Shaping a nanobody against a YCII-related protein

The starting design was a 122-residue nanobody, and it could not be placed on its target with any confidence. That target was a YCII-related domain-containing protein from Actinomycetes, possibly a single domain of a longer chain. All structures and binding effects described here were computed, and none was measured.

The target sequence: MTAPSLPHNDTVFVLTVTYNAPLKRVDELLQAHRDWLDSHFSSGLFLASGPRVPRTGGVILARAADRADVEALILTDPFVLGGVAYYDIVQFHPTRGPFAEPLVTGATVEQA

The starting nanobody: QVQLVESGGGLVQAGGSLRLSCAASGRGVTTLMIGWFRQAPGKERDIVAAIILRDDSTYYADSVKGRFTISRDNAKNTVYLQMNSLKPEDTAVYYCNAYWINALGTPIRNSWGQGTQVTVSS

Folding the sequences together gives this model.
């Protein structure tokens, strides 16, 4: 029996970043964007990210209780402030698969 | 969708001031951020300033800090850019930009205004 967890309001957000400027302009902001990502990985808000294939943007997985906080957060992305990208958001409840529970709880999984 | 109308541009001598306005309108949408970008001839469009409407937090490009102030009208969905101590290098077309969502909150989109010319003569 899984112990009753705290009621989790958290859901997972798939944040799709789409570039709307030449890659040269995007690359000029790339380090600032990575620093921004790193701060949110450190806080646990971002779970994973990576470039799209082909390189038309990126994807970020985030976990949060309040959608409005995610909406506000992405506006501080150096890509957004620099005018080189826009976001789409898909919010979902992970219910199946080996990562469904860790995604919702935000727990760091230790390798055995 | 959000429509944006800029105004307030013009010709001004160096050291002068201008105030730009950006009026945002749209049905069934919530505007999250309004910003100002500028594009000088032969250059890329660059951010100048932005305001996040949830908490009025602001961002400024280093080149304009201390000279420009972004603000909004409490009673209207209008954002202003007060530009003081203008320099010839501030000459550009200034564009208003808004990030917004519909009532259900997905996807986030942006809209651009038509642009307003600011010319600073030496």
């Amino acid at each position: 029996m899984t112990a009753p967890s705290l009621p989790h309001n958290d859901t997972v957000f798939v944040l799709t970043v789409t570039y709307n400027a030449p890659l040269k302009r995007v690359d000029e902001l790339l380090q600032a964007h990575r620093d921004w990502l790193d701060s949110h990985f450190s806080s646990g808000l971002f779970l994973a990210s990576g470039p799209r294939v082909p390189r038309t943007g990126g994807v970020i997985l985030a976990r949060a209780a309040d959608r409005a906080d995610v909406e506000a957060l992405i506006l501080t992305d150096p890509f957004v402030l620099g005018g080189v990208a826009y976001y789409d958001i898909v919010q979902f409840h992970p219910t199946r698969g080996p990562f469904a529970e860790p995604l919702v709880t935000g727990a760091t999984v230790e390798q055995a | 969708q959000v429509q944006l109308v800029e105004s307030g541009g013009g010709l001004v001598q160096a050291g002068g001031s201008l105030r730009l306005s950006c009026a945002a309108s749209g049905r069934g949408v919530t505007t999250l951020m309004i910003g100002w970008f500028r594009q000088a001839p032969g250059k890329e469009r660059d951010i100048v300033a932005a305001i996040i409407l949830r908490d009025d937090s602001t961002y400024y490009a280093d080149s304009v800090k201390g000279r420009f102030t972004i603000s909004r009208d409490n009673a209207k969905n209008t954002v202003y850019l007060q530009m003081n101590s203008l320099k010839p290098e501030d000459t550009a077309v200034y564009y208003c930009n808004a990030y917004w969502i519909n009532a259900l909150g997905t996807p986030i989109r942006n809209s651009w205004g038509q642009g307003t010319q600011v010319t600073v003569s030496s």

Residues are numbered sequentially along each chain, without an antibody numbering scheme. Each variant was built on the best design so far, called the template, and compared with it. Mutations always refer to the nanobody.

The first variant combined L104S and I108T, both in CDR3, and was predicted to boost binding. Ser104 made no lasting contact, while Thr108 paired backbone to backbone with the target's Tyr87 and also hydrogen bonded to that backbone through its side chain. Such pairing lets a loop latch onto the exposed edge of a strand. Neither mutation could be credited alone, and both went into the template.

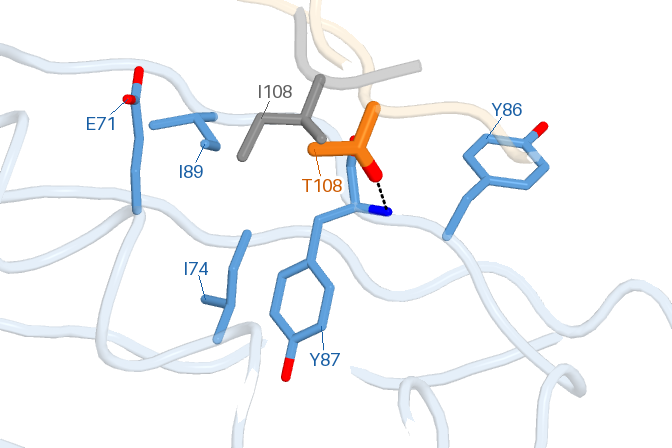
I108T near the target's Tyr86, Tyr87 and Ile89, with the old side chain in gray, the new one in orange and target residues in blue. In every panel, a dashed line is a polar contact in that particular model; only those that persist from model to model count as bonds in the text.

Y59L in CDR2, together with T108G in CDR3, came out behind in the prediction. Leu59 rested on the target's Leu81 as the tyrosine had. Gly108 kept the backbone pairing with the target's Tyr87 but had no hydroxyl to supplement it, and the nanobody's Asp46 lost its salt bridge to the target's Arg25. A more flexible loop may have contributed, though the two mutations could not be separated.

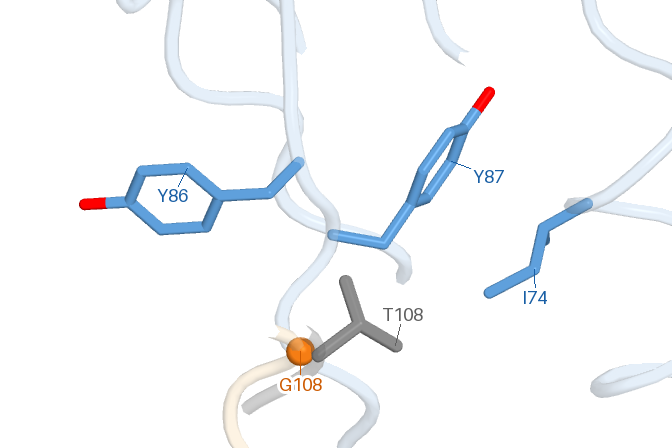
T108G with the target's Ile74, Tyr86 and Tyr87.

Y99K, at the base of CDR3, underperformed in silico. Lysine lay against the same helical target residues as tyrosine, Leu75 and Val80, but brought a charge to a greasy surface, which probably suited a ring better. The nanobody's framework residue Phe37 also came away from the target's Gly82 and Gly83. The template kept its tyrosine.

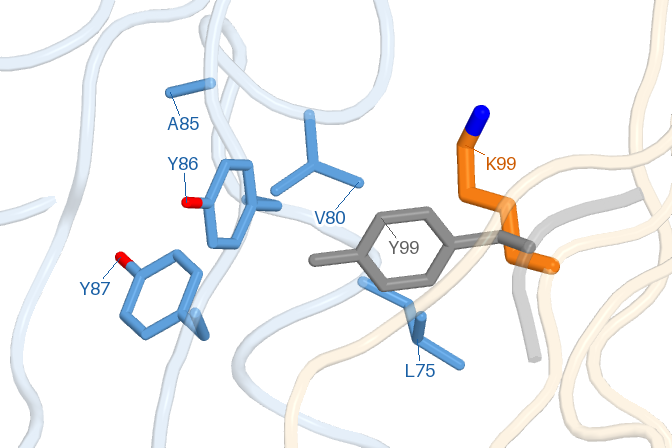
Y99K among the target's Leu75, Val80 and Tyr86.

With P107T in CDR3, the complex was predicted to be greatly stabilized. Proline had leaned on the target's Tyr86 and Asp88, whereas threonine hydrogen bonded to Asp88. Nearby, the nanobody's Thr106 now paired backbones with the target's Ile89, Tyr99 bonded to the backbone of the target's Tyr87, and Ile101 settled against the target's Glu71. Proline restricts the backbone, so removing it plausibly let the loop lie more fully along the strand. This variant became the template.

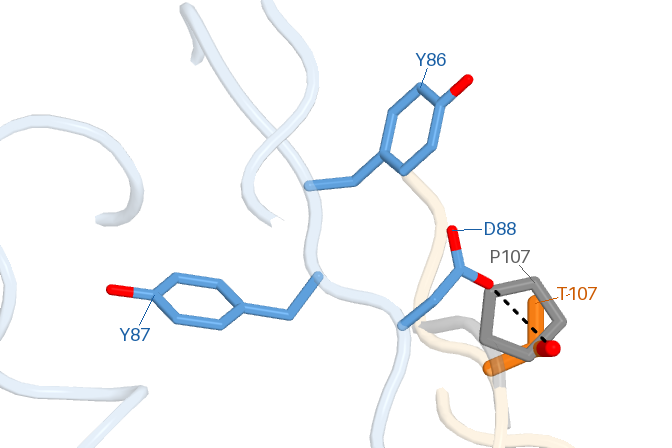
P107T beside the target's Tyr86, Tyr87 and Asp88.

The CDR3 pair Y99V and N110I was predicted to diminish binding sharply. Tyr99 had covered the target's Ile74, Leu75, Val80 and Tyr86 while bonding to the backbone of Tyr87, and the short valine reached only Leu75. Position 110 merely grazed the target with either side chain. The missing ring was therefore the likelier cause, although valine was not tested alone.

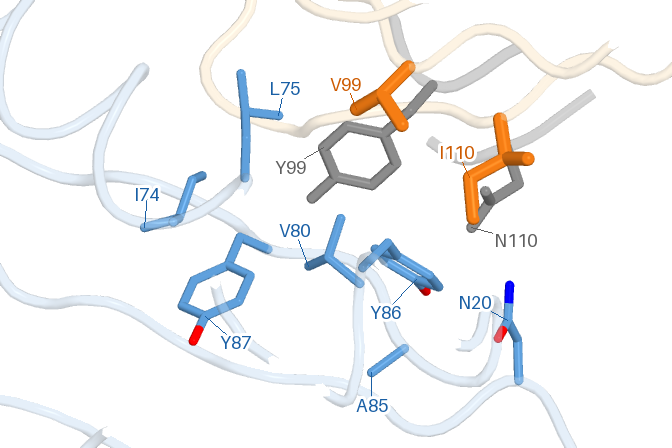
Y99V and N110I with the target's Asn20, Ile74, Leu75, Val80 and Tyr86.

T108K came out far behind in the prediction. The lysine touched the target's Ile74, but this CDR3 position lost both its backbone pairing and its side-chain hydrogen bond with the target's Tyr87. A long, charged side chain seemed a poor fit where the loop met the strand, and Thr108 stayed.

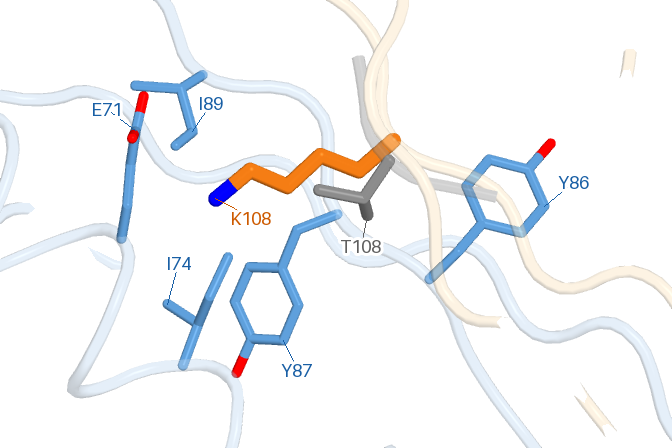
T108K with the target's Glu71, Ile74 and Tyr87.

G105R, also in CDR3, outperformed the template in silico. Glycine had offered only a backbone hydrogen bond to the target's Arg67. Arginine preserved that bond, lay along the target's Glu71 and formed a salt bridge with it. The gain probably came from meeting an acidic helix residue with the opposite charge while keeping the existing contacts. Arg105 was carried forward in the new template.

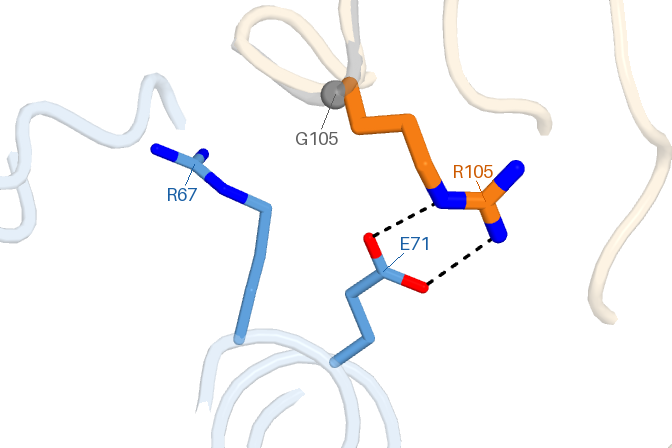
G105R next to the target's Arg67 and Glu71.

In CDR1, L32F was predicted to diminish binding. Leucine had rested on the target's Leu75, and phenylalanine reached Glu71 as well. However, the nanobody's Tyr99 lost its hydrogen bond to the target's Tyr87, and framework Arg45 lost its backbone bond to the target's Arg25. The larger ring may have nudged the nanobody out of position, so leucine remained.

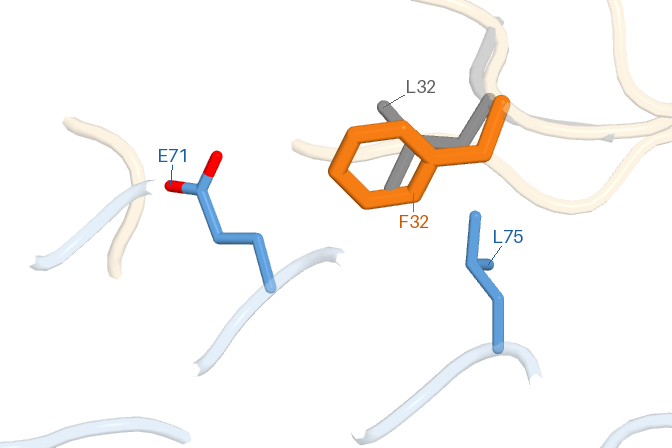
L32F with the target's Glu71 and Leu75.

R109Y in CDR3 underperformed by a wide margin in silico. Arginine had done two jobs, lying against the target's Tyr86 and forming a salt bridge with Asp88, while tyrosine found no stable contact. The nanobody's Tyr99 also let go of the target's Tyr86 and Tyr87. An aromatic ring beside an acid is a natural site for arginine's flat, positive tip, and a neutral ring apparently could not stand in for it.

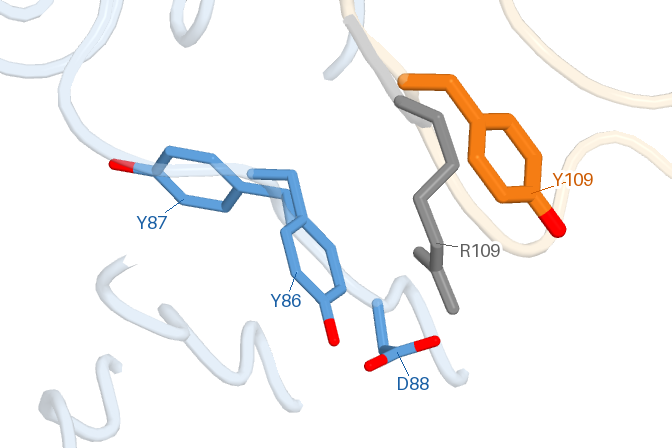
R109Y by the target's Tyr86, Tyr87 and Asp88.

T108M left predicted binding essentially unchanged. Methionine gave up threonine's side-chain hydrogen bond but retained the backbone pairing, and it nestled against the target's Ile74, Tyr87 and Ile89. Meanwhile the nanobody's Tyr99 lost touch with Ile74. New nonpolar contact seemed to balance what was lost, and the template stayed as it was.

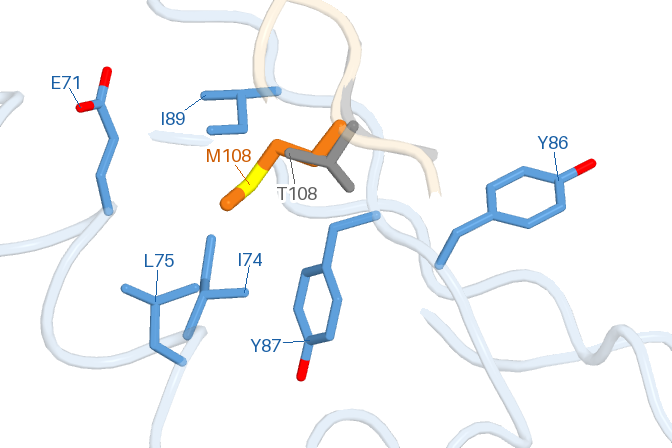
T108M among the target's Ile74, Tyr87 and Ile89.

T108Y was predicted to destabilize the complex severely. Tyrosine kept the backbone pairing, touched the same target residues as methionine and added packing and a hydrogen bond with the target's Glu71. Its neighbors paid for this: Tyr99 left the target's Ile74, Ile101 left Glu71, and Arg105 sat close to the like charge of the target's Arg67. The ring probably took up space that the rest of CDR3 needed.

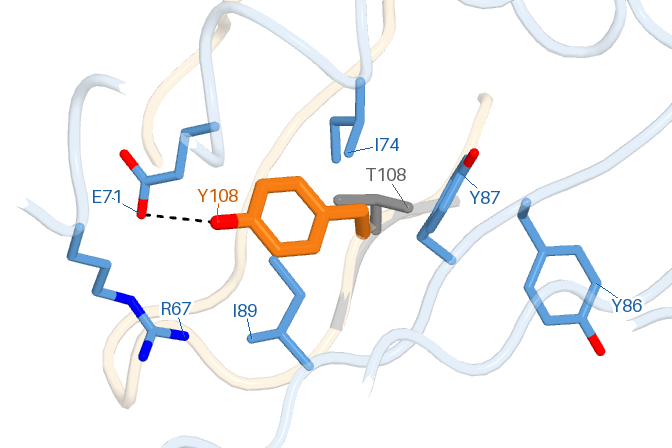
T108Y with the target's Arg67, Glu71, Ile74 and Tyr87.

R105I came out well behind in the prediction, a large loss. Isoleucine had no steady hold on the target, forfeiting both the salt bridge with Glu71 and the backbone bond to Arg67. The nanobody's Arg109 also lost its salt bridge to the target's Asp88. Since even glycine had managed the bond to Arg67, the branched, nonpolar side chain may have disturbed the loop in addition to removing a charge.

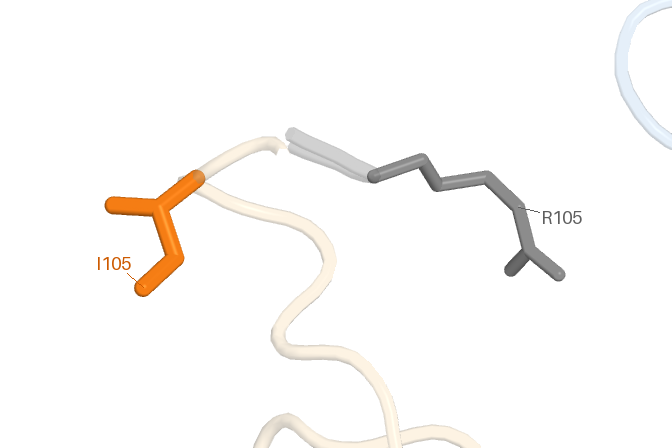
R105I, with the old nanobody laid onto the new pose and no target residue near enough to be drawn.

For T108W, the prediction was strongly diminished binding. Tryptophan maintained the backbone pairing and spread over the target's Glu71, Ile74, Leu75, Tyr87 and Ile89. As with tyrosine here, the nanobody's Tyr99 and Ile101 lost their contacts with the target's Ile74 and Glu71, respectively. A side chain that touched more of the target did not make a better interface, likely because it displaced its neighbors.

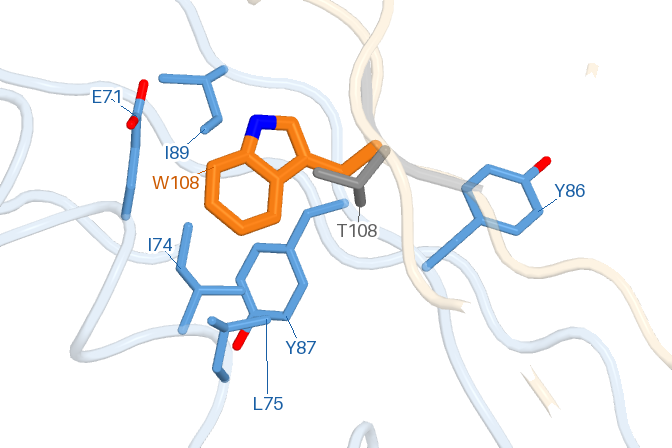
T108W against the target's Glu71, Ile74, Leu75 and Ile89.

T108H underperformed in silico. Histidine stayed paired with the target's Tyr87 and packed against Ile74, Tyr87 and Ile89, but it lacked threonine's side-chain bond, and the same contacts from the nanobody's Tyr99 and Ile101 disappeared. The penalty was milder than for tyrosine or tryptophan, consistent with a smaller ring causing less crowding.

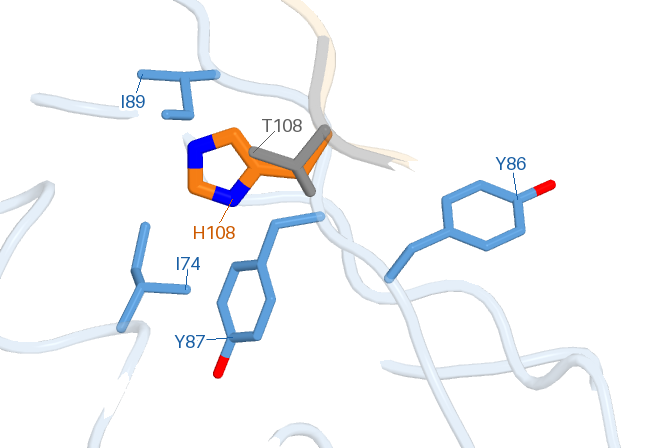
T108H with the target's Ile74, Tyr87 and Ile89.

Y99R was predicted to destabilize the complex greatly. Arginine touched the target's Val80 and hydrogen bonded to the backbones of Val80 and Ala85, but it abandoned Ile74, Leu75, Tyr86 and the bond to Tyr87. Taken with the lysine and valine variants, this suggested that the site needed the broad, uncharged surface of tyrosine, for which new polar bonds were no substitute.

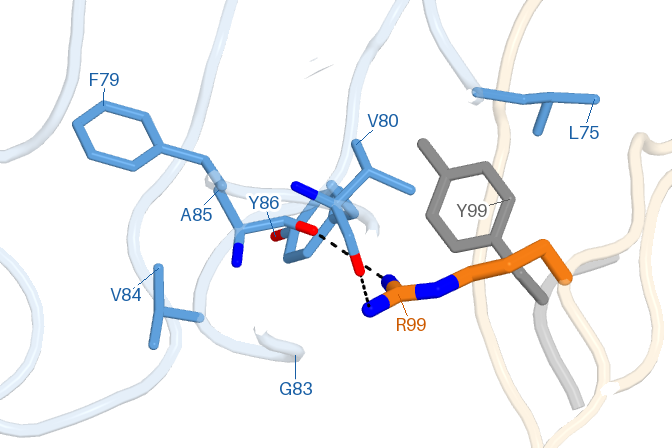
Y99R near the target's Leu75, Val80, Ala85 and Tyr86.

T107L came out far behind in the prediction. The pose shifted, and instead of bonding to the target's Asp88, position 107 now paired backbones with Tyr87 and pressed against Ile74, Leu75 and Val80. The nanobody's Leu32 lost the target's Leu75, and Phe37 lost Gly82 and Gly83. Leucine may have been drawn to the nonpolar patch, pulling the loop out of register with the strand.

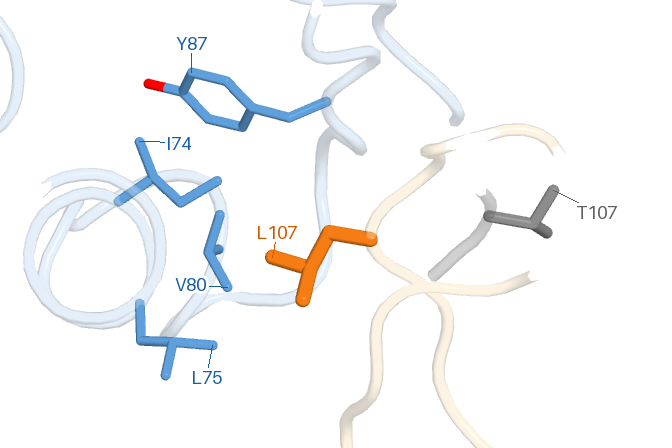
T107L with the target's Ile74, Leu75, Val80 and Tyr87, the old nanobody laid onto the new pose.

Combining T31I in CDR1 with T108I in CDR3 made no real difference in silico. Position 31 had no consistent target contact before or after. Ile108 kept the backbone pairing and traded the hydroxyl's bond for packing on the target's Ile74 and Ile89, while the nanobody's Tyr99 exchanged much of its packing for bonds to the backbones of the target's Val80 and Ala85. Neither mutation was kept. Because isoleucine was the original residue at 108, the result suggested that threonine was not essential there, at least in this improved loop.

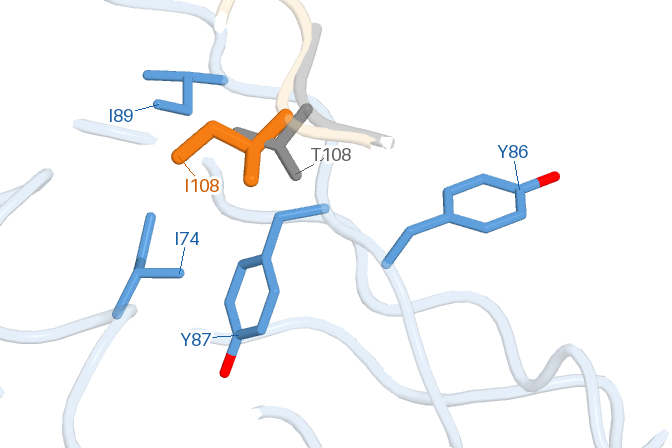
T108I beside the target's Ile74, Tyr87 and Ile89.

The best design overall was the template carrying L104S, G105R, P107T and I108T. It came out far ahead of the starting nanobody in the prediction, and its interface was modelled with confidence.

The final sequence: QVQLVESGGGLVQAGGSLRLSCAASGRGVTTLMIGWFRQAPGKERDIVAAIILRDDSTYYADSVKGRFTISRDNAKNTVYLQMNSLKPEDTAVYYCNAYWINASRTTTRNSWGQGTQVTVSS

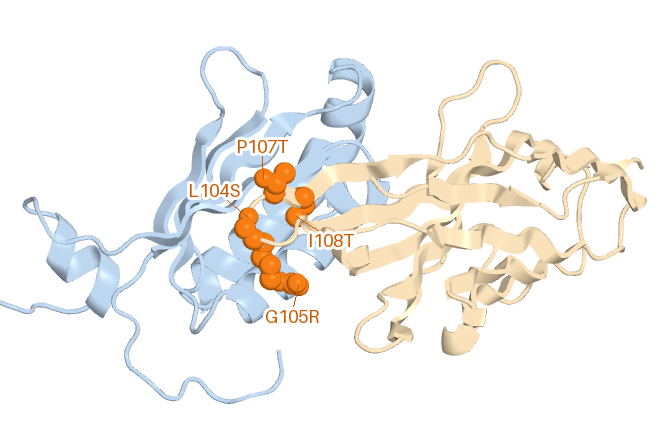
The whole final complex, with the target in pale blue, the nanobody in pale orange and the side chains that differ from the start as orange spheres.

Against this target, the predictions favored a CDR3 that ran along the exposed strand, with the backbones of nanobody positions 106 and 108 paired to the target's Ile89 and Tyr87. Position 107 did best with a small, polar threonine facing the target's Asp88, rather than proline or leucine. Position 108 accepted threonine, methionine or isoleucine, uncharged side chains without a ring. Arginines at 105 and 109 matched the target's acidic Glu71 and Asp88, and tyrosine at 99 covered the nonpolar patch formed by the target's Ile74, Leu75, Val80 and Tyr86.

Around that core, the nanobody's Leu32, Met33 and Ile52 gathered on the target's Leu75, Ile101 lay on Glu71, Phe37 covered Gly82 and Gly83, and framework residues 44 to 46 held Arg25. The predictions argued against a positive charge at 99 or 108, rings at 32 or 108, and trading either CDR3 arginine for a bulky neutral residue. Above all, they favored side chains that added a contact while leaving the strand pairing and their neighbors in place.